# Designing a nanobody against ribosomal protein bS6

The target is small ribosomal subunit protein bS6 from Planctomycetota.

Target sequence: MLQTGTYEGMFVLEPTLAGKDWNKVVEHVHGLATKHGAEILASNKWGDRKLAYEIGGHKRGAYMLLYFKGDTQLVTKIDREAQLSDIVLRHVLVRVEAVPPPEEQVAPVPPSAADRK

Starting nanobody, numbered sequentially along the chain: EVQLQASGGGLVQAGGSLRLSCAASRSLSDFKVMGWYRQAPGKQRELVASIWRSGYTRYPDSVKGRFAISRDNAENTVYLQMNSLKPEDTAVYYCNTTTLRLRNFWGQGTQVTVSS

Backbone model:
């Protein structure tokens, strides 16, 4: 029996392309999910931020918060697609009960000293 | 667990060339990115080249045009061709990978010494 879940995805993206053509990057990330039948519920640009540690020489990344709904079996496929993408530097997918209100989807104050006041 | 074995360092005259090799204990298809870093005495470790799954490469300006990263998937090996070497390139060179599961692994260094 197919089961539907709601998922939160935090995506850390290649910052040069994200800065140059954000719409292309959004299209790519959304496509990772929609090509497997997921429905995008919300998508938020969190912007360019310092990484906790570099990957492949990138010390910064462009962060995107995504909420999507789909078959629970497709999450493994989306996870694999994100792993293989050169545009996605890092990602975390978590099952959630519901998409939070829009005001809770904005970038939080990061724990890093660089972003504290 | 990933083991990376760097080799090919040595002593070379300024203007010379060296080729470094980094043999991996697993298929290169398990990696998101592989790269070469260097650390000179009293300095921070810095990237000198990276290669991504698509074949995309990155270089800092200090080595761009002189260094070239490449790979041989059949041999599970990544190479760094270093041309037009300068005394400022003297350092211990390390290879590194970030796996698809975002685990980082470092090889032991290989010394490159460029004499004037």
């Amino acid at each position: 029996m197919l089961q539907t879940g709601t998922y939160e995805g935090m995506f850390v993206l290649e910052p040069t392309l994200a800065g140059k053509d954000w719409n292309k990057v959004v299209e790519h990330v959304h496509g990772l999910a929609t090509k497997h039948g997921a429905e995008i519920l919300a998508s938020n640009k969190w912007g360019d931020r310092k990484l906790a540690y570099e990957i492949g020489g990138h010390k910064r990344g462009a962060y995107m918060l995504l909420y999507f709904k789909g078959d629970t079996q497709l999450v493994t496929k989306i996870d694999r697609e994100a792993q293989l993408s050169d545009i996605v530097l890092r990602h975390v997918l978590v099952r959630v009960e519901a998409v939070p209100p829009p005001e809770e989807q904005v970038a939080p104050v990061p724990p890093s000293a660089a972003d504290r006041k | 667990e990933v083991q990376l074995q760097a080799s090919g360092g040595g002593l070379v005259q300024a203007g010379g060339s060296l080729r470094l090799s980094c043999a991996a204990s697993r298929s290169l298809s398990d990696f998101k990115v592989m790269g070469w870093y260097r650390q000179a005495p009293g300095k921070q470790r810095e990237l000198v080249a990276s290669i991504w799954r698509s074949g995309y490469t990155r270089y800092p300006d200090s080595v761009k045009g002189r260094f070239a990263i490449s790979r041989d998937n059949a041999e599970n090996t990544v190479y760094l061709q270093m041309n037009s070497l300068k005394p400022e390139d003297t350092a211990v060179y390390y290879c590194n990978t970030t796996t698809l599961r975002l685990r980082n692994f470092w090889g032991q260094g290989t010394q490159v010494t460029v004499s004037s």

All structures here are predicted, and every outcome comes from scoring those models rather than from measuring binding.

## The binder's Trp52 and Val33

Trial 1, W52Y/L100F, scores far below the starting design. In the parent sequence, the binder's CDR2 residue Trp52 lies against the target's Ile55, Gly56, His58, Asp86 and Leu89, while Leu100 in CDR3 touches the target's Leu84. The variant cannot be placed with confidence. Tyrosine's smaller ring may fail to span the two target loops as tryptophan does, but either mutation could be responsible.

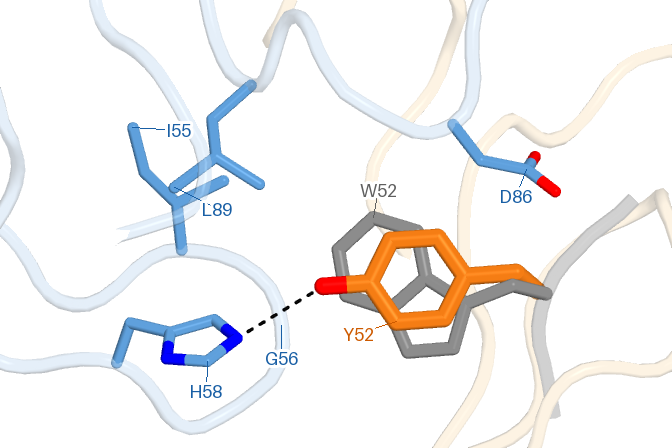
W52Y near the target's Ile55, Gly56, His58, Asp86 and Leu89, with the old side chain gray, the new one orange and target residues blue. Only one of the repeated predictions is pictured each time, with dashes for its possible hydrogen bonds; the description keeps to bonds found in a majority of the models.

Trial 2, V33L, is predicted to bind much worse than the parent sequence. The binder's Val33, in CDR1, rests on the target's Gly56, and with leucine there no reliable complex emerges. Glycine lets a partner come very close to the backbone, so one extra carbon may be more than the space allows.

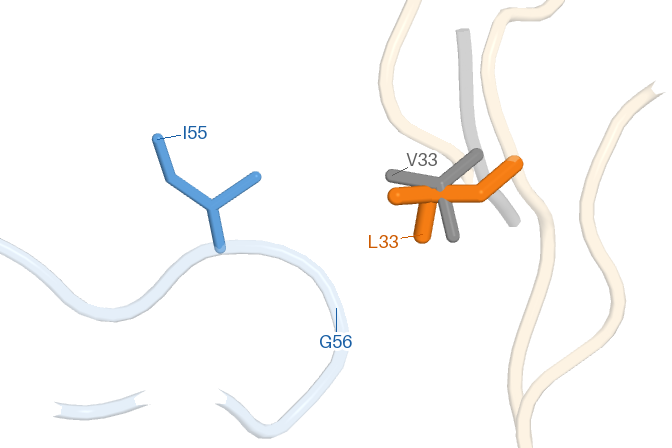
V33L beside the target's Ile55 and Gly56.

## CDR3 and CDR2 around the target's Glu54 and Arg90

In trial 3, N104Q ranks better than the parent sequence. The binder's Asn104, in CDR3, has no consistent contact with the target. Glutamine carries the same amide one carbon farther out, apparently enough to lie against the target's Tyr53 and hydrogen bond to the backbone of Glu54. N104Q is carried forward.

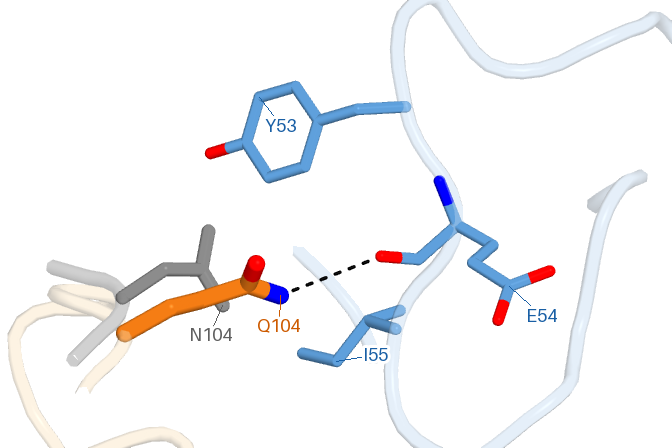
N104Q with the target's Tyr53, Glu54 and Ile55.

Trial 4, R58F/L102M, is inferior by the score. In the parent sequence, the binder's Arg58 in CDR2 hydrogen bonds to the backbone of the target's Gly57 and leans on His58; phenylalanine only touches Gly57. In CDR3, Met102 keeps leucine's contact with the target's Arg90 and adds Ile55. The binder's Arg53 also loses a backbone hydrogen bond to the target's Asp86. The lost polar contacts plausibly outweigh the added packing, though the mutations cannot be judged separately.

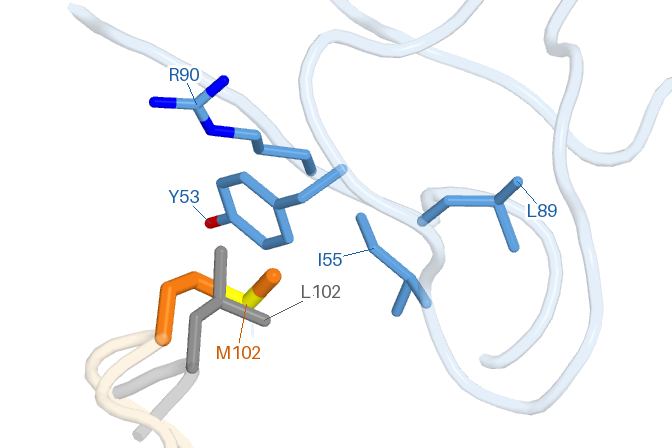
L102M among the target's Tyr53, Ile55, Leu89 and Arg90.

With R53K/T98E, trial 5 scores far above the parent sequence. The binder's Thr98, in CDR3, only grazes the target's Ile55, whereas glutamate packs against Ile55 and Arg90 and forms a salt bridge with the latter. In CDR2, Lys53 keeps arginine's contact with the target's Leu84 and adds Gln83, without the backbone hydrogen bond to Asp86.

The surrounding contacts shift too. The binder's Val33, Tyr37 and Leu47 gain packing with the target's Ile55, Glu54 and Gly56, respectively. Its Ser54 gives up a backbone hydrogen bond to the target's Asp86, and its Leu100 leaves Leu84. The new charge pair is an attractive explanation for the gain, but neither mutation is tested alone. Both join the parent sequence.

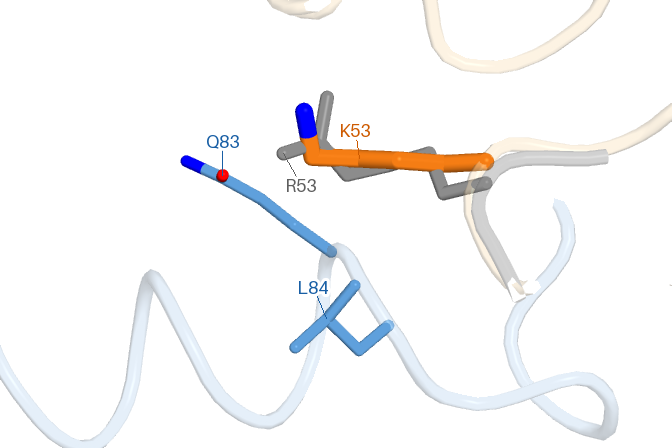
R53K beside the target's Gln83 and Leu84, with the old binder laid onto the new pose.

## Along the target's Gly56 to His58 loop

Trial 6, R58L/R101K, ranks far worse than the parent sequence. Leucine at binder position 58 keeps arginine's contact with the target's His58 and adds Gly57. Neither arginine nor lysine at CDR3 position 101 engages the target consistently, and the binder's Tyr56 loses its contact with the target's Asp86. These modest changes do not explain so large a drop, although this is again a variant with a nonpolar residue at 58.

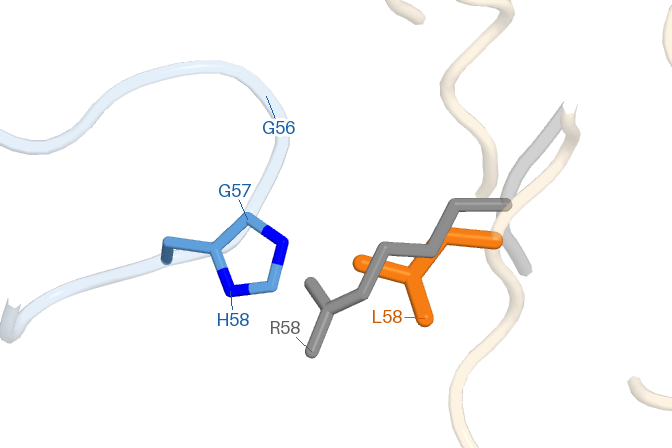
R58L next to the target's Gly56, Gly57 and His58.

For trial 7, V33L/S50N, predicted binding is much worse. The parent's Val33 now touches the target's Ile55 and Gly56, and its Ser50, in CDR2, sits against Gly56 and hydrogen bonds to that residue's backbone. With both side chains enlarged, the binding pose becomes uncertain. V33L was damaging alone in the starting design, so this says little about asparagine.

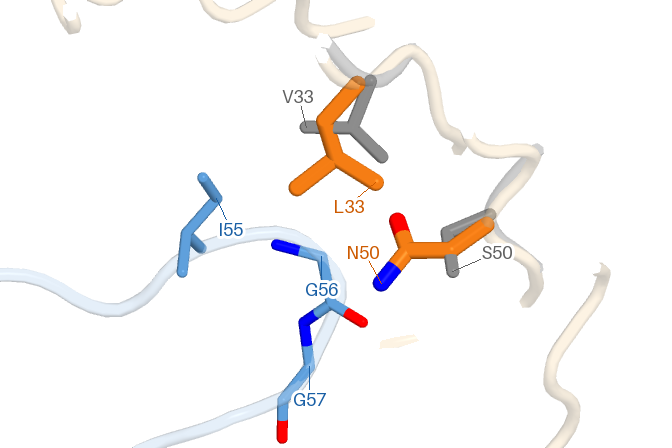
V33L/S50N near the target's Ile55, Gly56 and Gly57, with the variant laid onto the earlier design's pose.

Trial 8, S50R/L100R, scores far below the parent sequence. Long, charged side chains replace both the binder's Ser50, against the target's Gly56, and its Leu100, now against Gln83. No dependable pose results. Arginine seems too large for a place where serine already reaches the backbone, but the mutation at 100 may contribute.

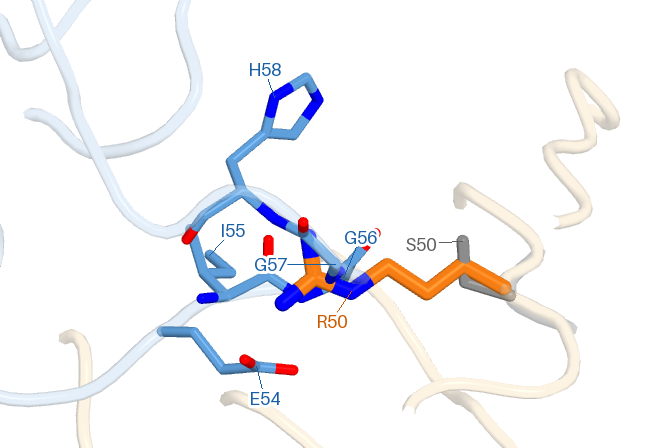
S50R by the target's Glu54 through His58, with the variant laid onto the earlier design's pose.

## Around the target's Gln83 to His91

K53S, in trial 9, is far inferior by the score. The binder's Lys53 lies along the target's Gln83 and Leu84. Serine hydrogen bonds to the backbone of Gln83 but loses the packing on both, and the neighboring binder Ser54 no longer hydrogen bonds to the target's Asp86. This single mutation suggests that the long side chain at 53 supplies coverage and positioning that a new hydrogen bond cannot replace.

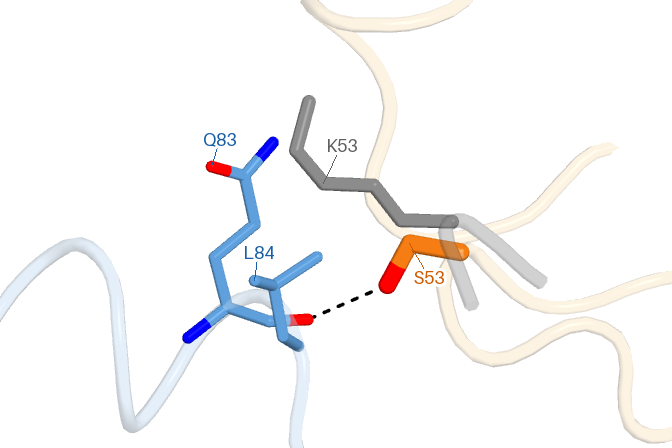
K53S beside the target's Gln83 and Leu84.

Trial 10 applies W52Y/L100F to the current parent sequence and ranks worse. This time the complex can be modelled. The binder's Tyr52 hydrogen bonds to the target's His58 and still touches Leu89, but lacks tryptophan's packing on Ile55, Gly56 and His58. Its Phe100 keeps the contact with Gln83 and adds His91. The binder's Lys53 and Arg58 also gain hydrogen bonds, to the target's Gln83 and Gly56 backbone, respectively.

As with K53S, added hydrogen bonds do not seem to repay lost packing. The penalty is milder than in trial 1, perhaps because the mutations adopted since then help hold the binder in place.

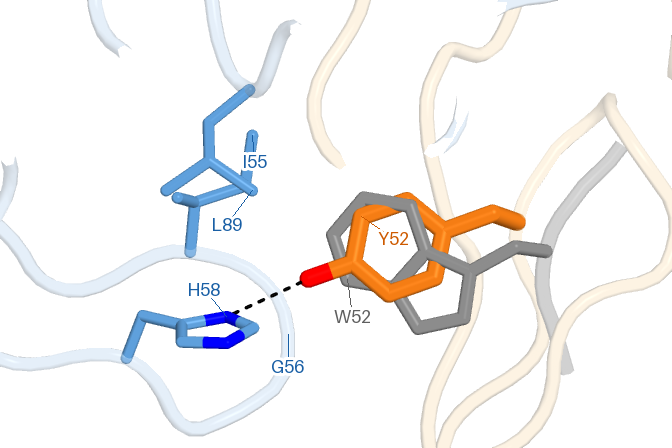
W52Y with the target's Ile55, Gly56, His58 and Leu89.

In trial 11, L100F/L102D is predicted to bind much worse than the parent sequence. The mutated CDR3 positions keep their partners: Phe100 touches the target's Gln83, and Asp102 retains the packing on Arg90 and a backbone hydrogen bond to Tyr53. The aspartate forms no salt bridge with Arg90.

The larger change is in CDR1. The binder's Lys32 loses its hydrogen bonds to the backbone of the target's Ala82, Gln83 and Ser85, picking up Ile55 and the backbone of Leu89 instead. That displacement may account for the drop, though which mutation causes it is unclear.

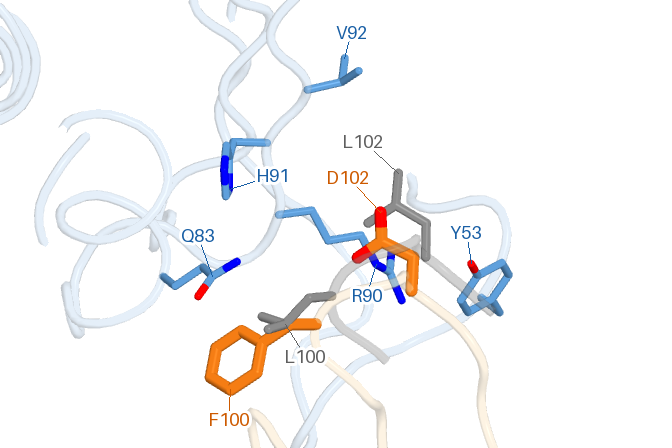
L100F/L102D near the target's Tyr53, Gln83, Arg90, His91 and Val92.

Trial 12, K32S/S50Y, ranks far worse. The parent's Lys32 lies against the target's Leu89 and hydrogen bonds to the backbone of Ala82, Gln83, Ser85 and Val88. This is the end of a helix, where exposed carbonyls suit a positively charged amine. Serine has neither the reach nor the charge, and tyrosine at binder position 50 puts a ring where serine meets the target's Gly56. Either could explain why no convincing pose is found.

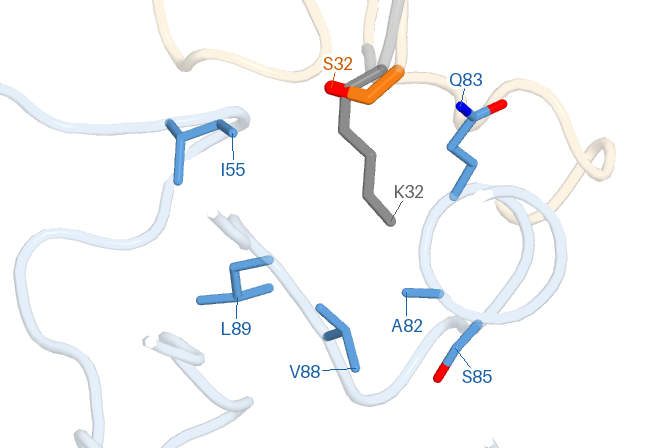
K32S near the target's Ile55, Ala82, Gln83, Ser85, Val88 and Leu89, with the variant laid onto the earlier design's pose.

W52M/K53R, in trial 13, scores far below the parent sequence. It replaces the binder's Trp52, which spans the target's Ile55, Gly56, His58 and Leu89, and its Lys53, against Gln83 and Leu84. The variant's placement is uncertain. Since arginine at 53 supported a pose in earlier designs, the likelier cause is exchanging a broad, rigid ring for flexible methionine.

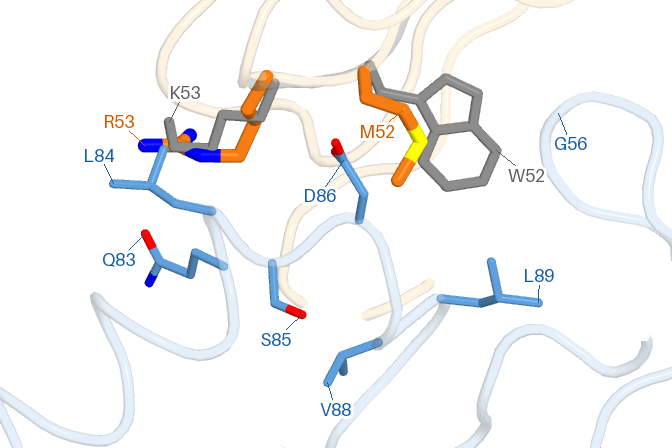
W52M/K53R near the target's Gly56, Gln83 through Asp86, Val88 and Leu89, with the variant laid onto the earlier design's pose.

## CDR2 and CDR3 beside the target's Leu84 and Asp86

Trial 14, Y56H/L100I, is superior by the score. Histidine at binder position 56, in CDR2, touches the target's Asp86 as tyrosine does, and isoleucine at 100 keeps leucine's contact with Gln83. The new interaction is a salt bridge between the binder's Arg101 and the target's Asp79. Branched isoleucine may nudge CDR3 so that its neighbor reaches the helix, but the trial does not separate this from an effect of histidine. Both mutations are carried forward.

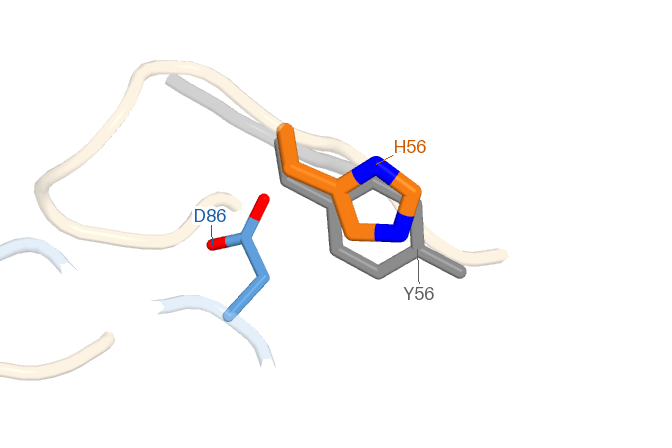
Y56H beside the target's Asp86.

Trial 15, K53I/L102Y, is predicted to bind far worse than the parent sequence. The binder's Ile53 retains the target's Leu84 but loses Gln83. Its Tyr102 keeps the packing on Arg90, adds His91 and forms hydrogen bonds with both, while its Glu98 gains a hydrogen bond to the target's Tyr53.

Across the interface, however, the binder's Val33 leaves the target's Ile55, and its Tyr37 and Ser50 lose their hydrogen bonds to Glu54 and the Gly56 backbone. The local gains appear to come at the expense of the fit along that loop.

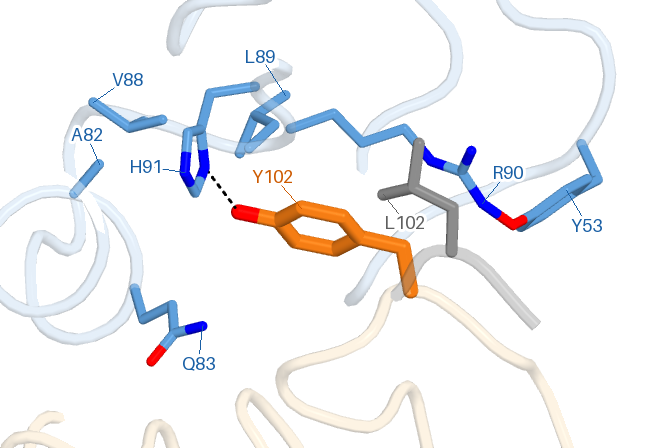
L102Y among the target's Tyr53, Ala82, Gln83 and Val88 through His91.

In trial 16, S50F/S54V ranks far worse. It removes the binder hydroxyls that hydrogen bond to the target's Gly56 backbone (Ser50) and Asp86 (Ser54), and the prediction settles on no trustworthy pose. Lost hydrogen bonds, crowding by phenylalanine or both may be responsible.

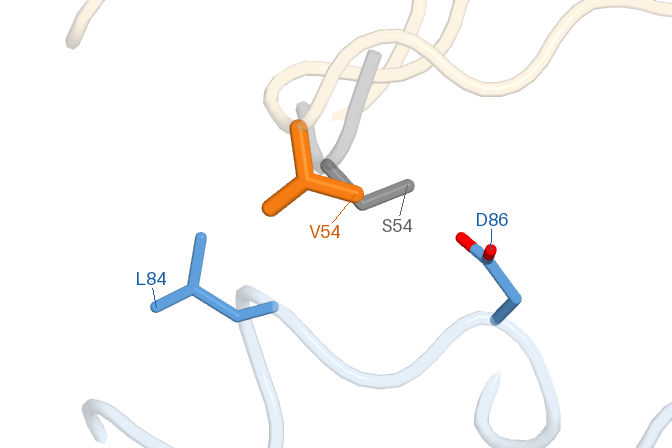
S54V near the target's Leu84 and Asp86, with the variant laid onto the earlier design's pose.

## The whole interface

The best design comes from trial 14 and carries R53K/Y56H/T98E/L100I/N104Q. It scores far above the starting design, and its interface is predicted with confidence.

Final sequence: EVQLQASGGGLVQAGGSLRLSCAASRSLSDFKVMGWYRQAPGKQRELVASIWKSGHTRYPDSVKGRFAISRDNAENTVYLQMNSLKPEDTAVYYCNTETIRLRQFWGQGTQVTVSS

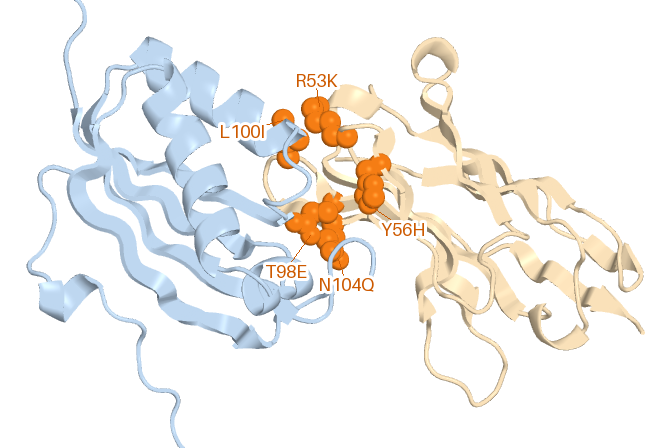
The final complex, with the target pale blue, the binder pale orange and the side chains that differ from the start as orange spheres.

The predictions favor a close fit along the target's Glu54 to His58 loop. That means compact Val33 and Ser50 on the binder, supported by framework Tyr37 and Leu47, with the broad ring of Trp52 reaching across to the target's Leu89. At the loop's edges, the models prefer a glutamine at binder position 104 that reaches the Glu54 backbone, and an arginine at 58 beside the target's His58.

On the rest of the site, they favor long or polar side chains with specific partners. The binder's Lys32 meets the backbone around the target's Ala82 to Val88, its Lys53 covers Gln83 and Leu84, and its Ser54 and His56 meet Asp86. In CDR3, Glu98 pairs with the target's Arg90 and Arg101 with Asp79, while aliphatic Ile100 and Leu102 rest on Gln83 and Arg90.

The clearest things to avoid, each tested alone, are enlarging the binder's Val33 to leucine and shortening its Lys53 to serine. Larger residues at 50, smaller ones at 32 or 52, nonpolar ones at 54 or 58, phenylalanine at 100 and replacements for Leu102 also score worse, though only in paired mutations. Throughout, the predictions tend to reward new contacts when the fit on the glycine loop and at the helix end survives.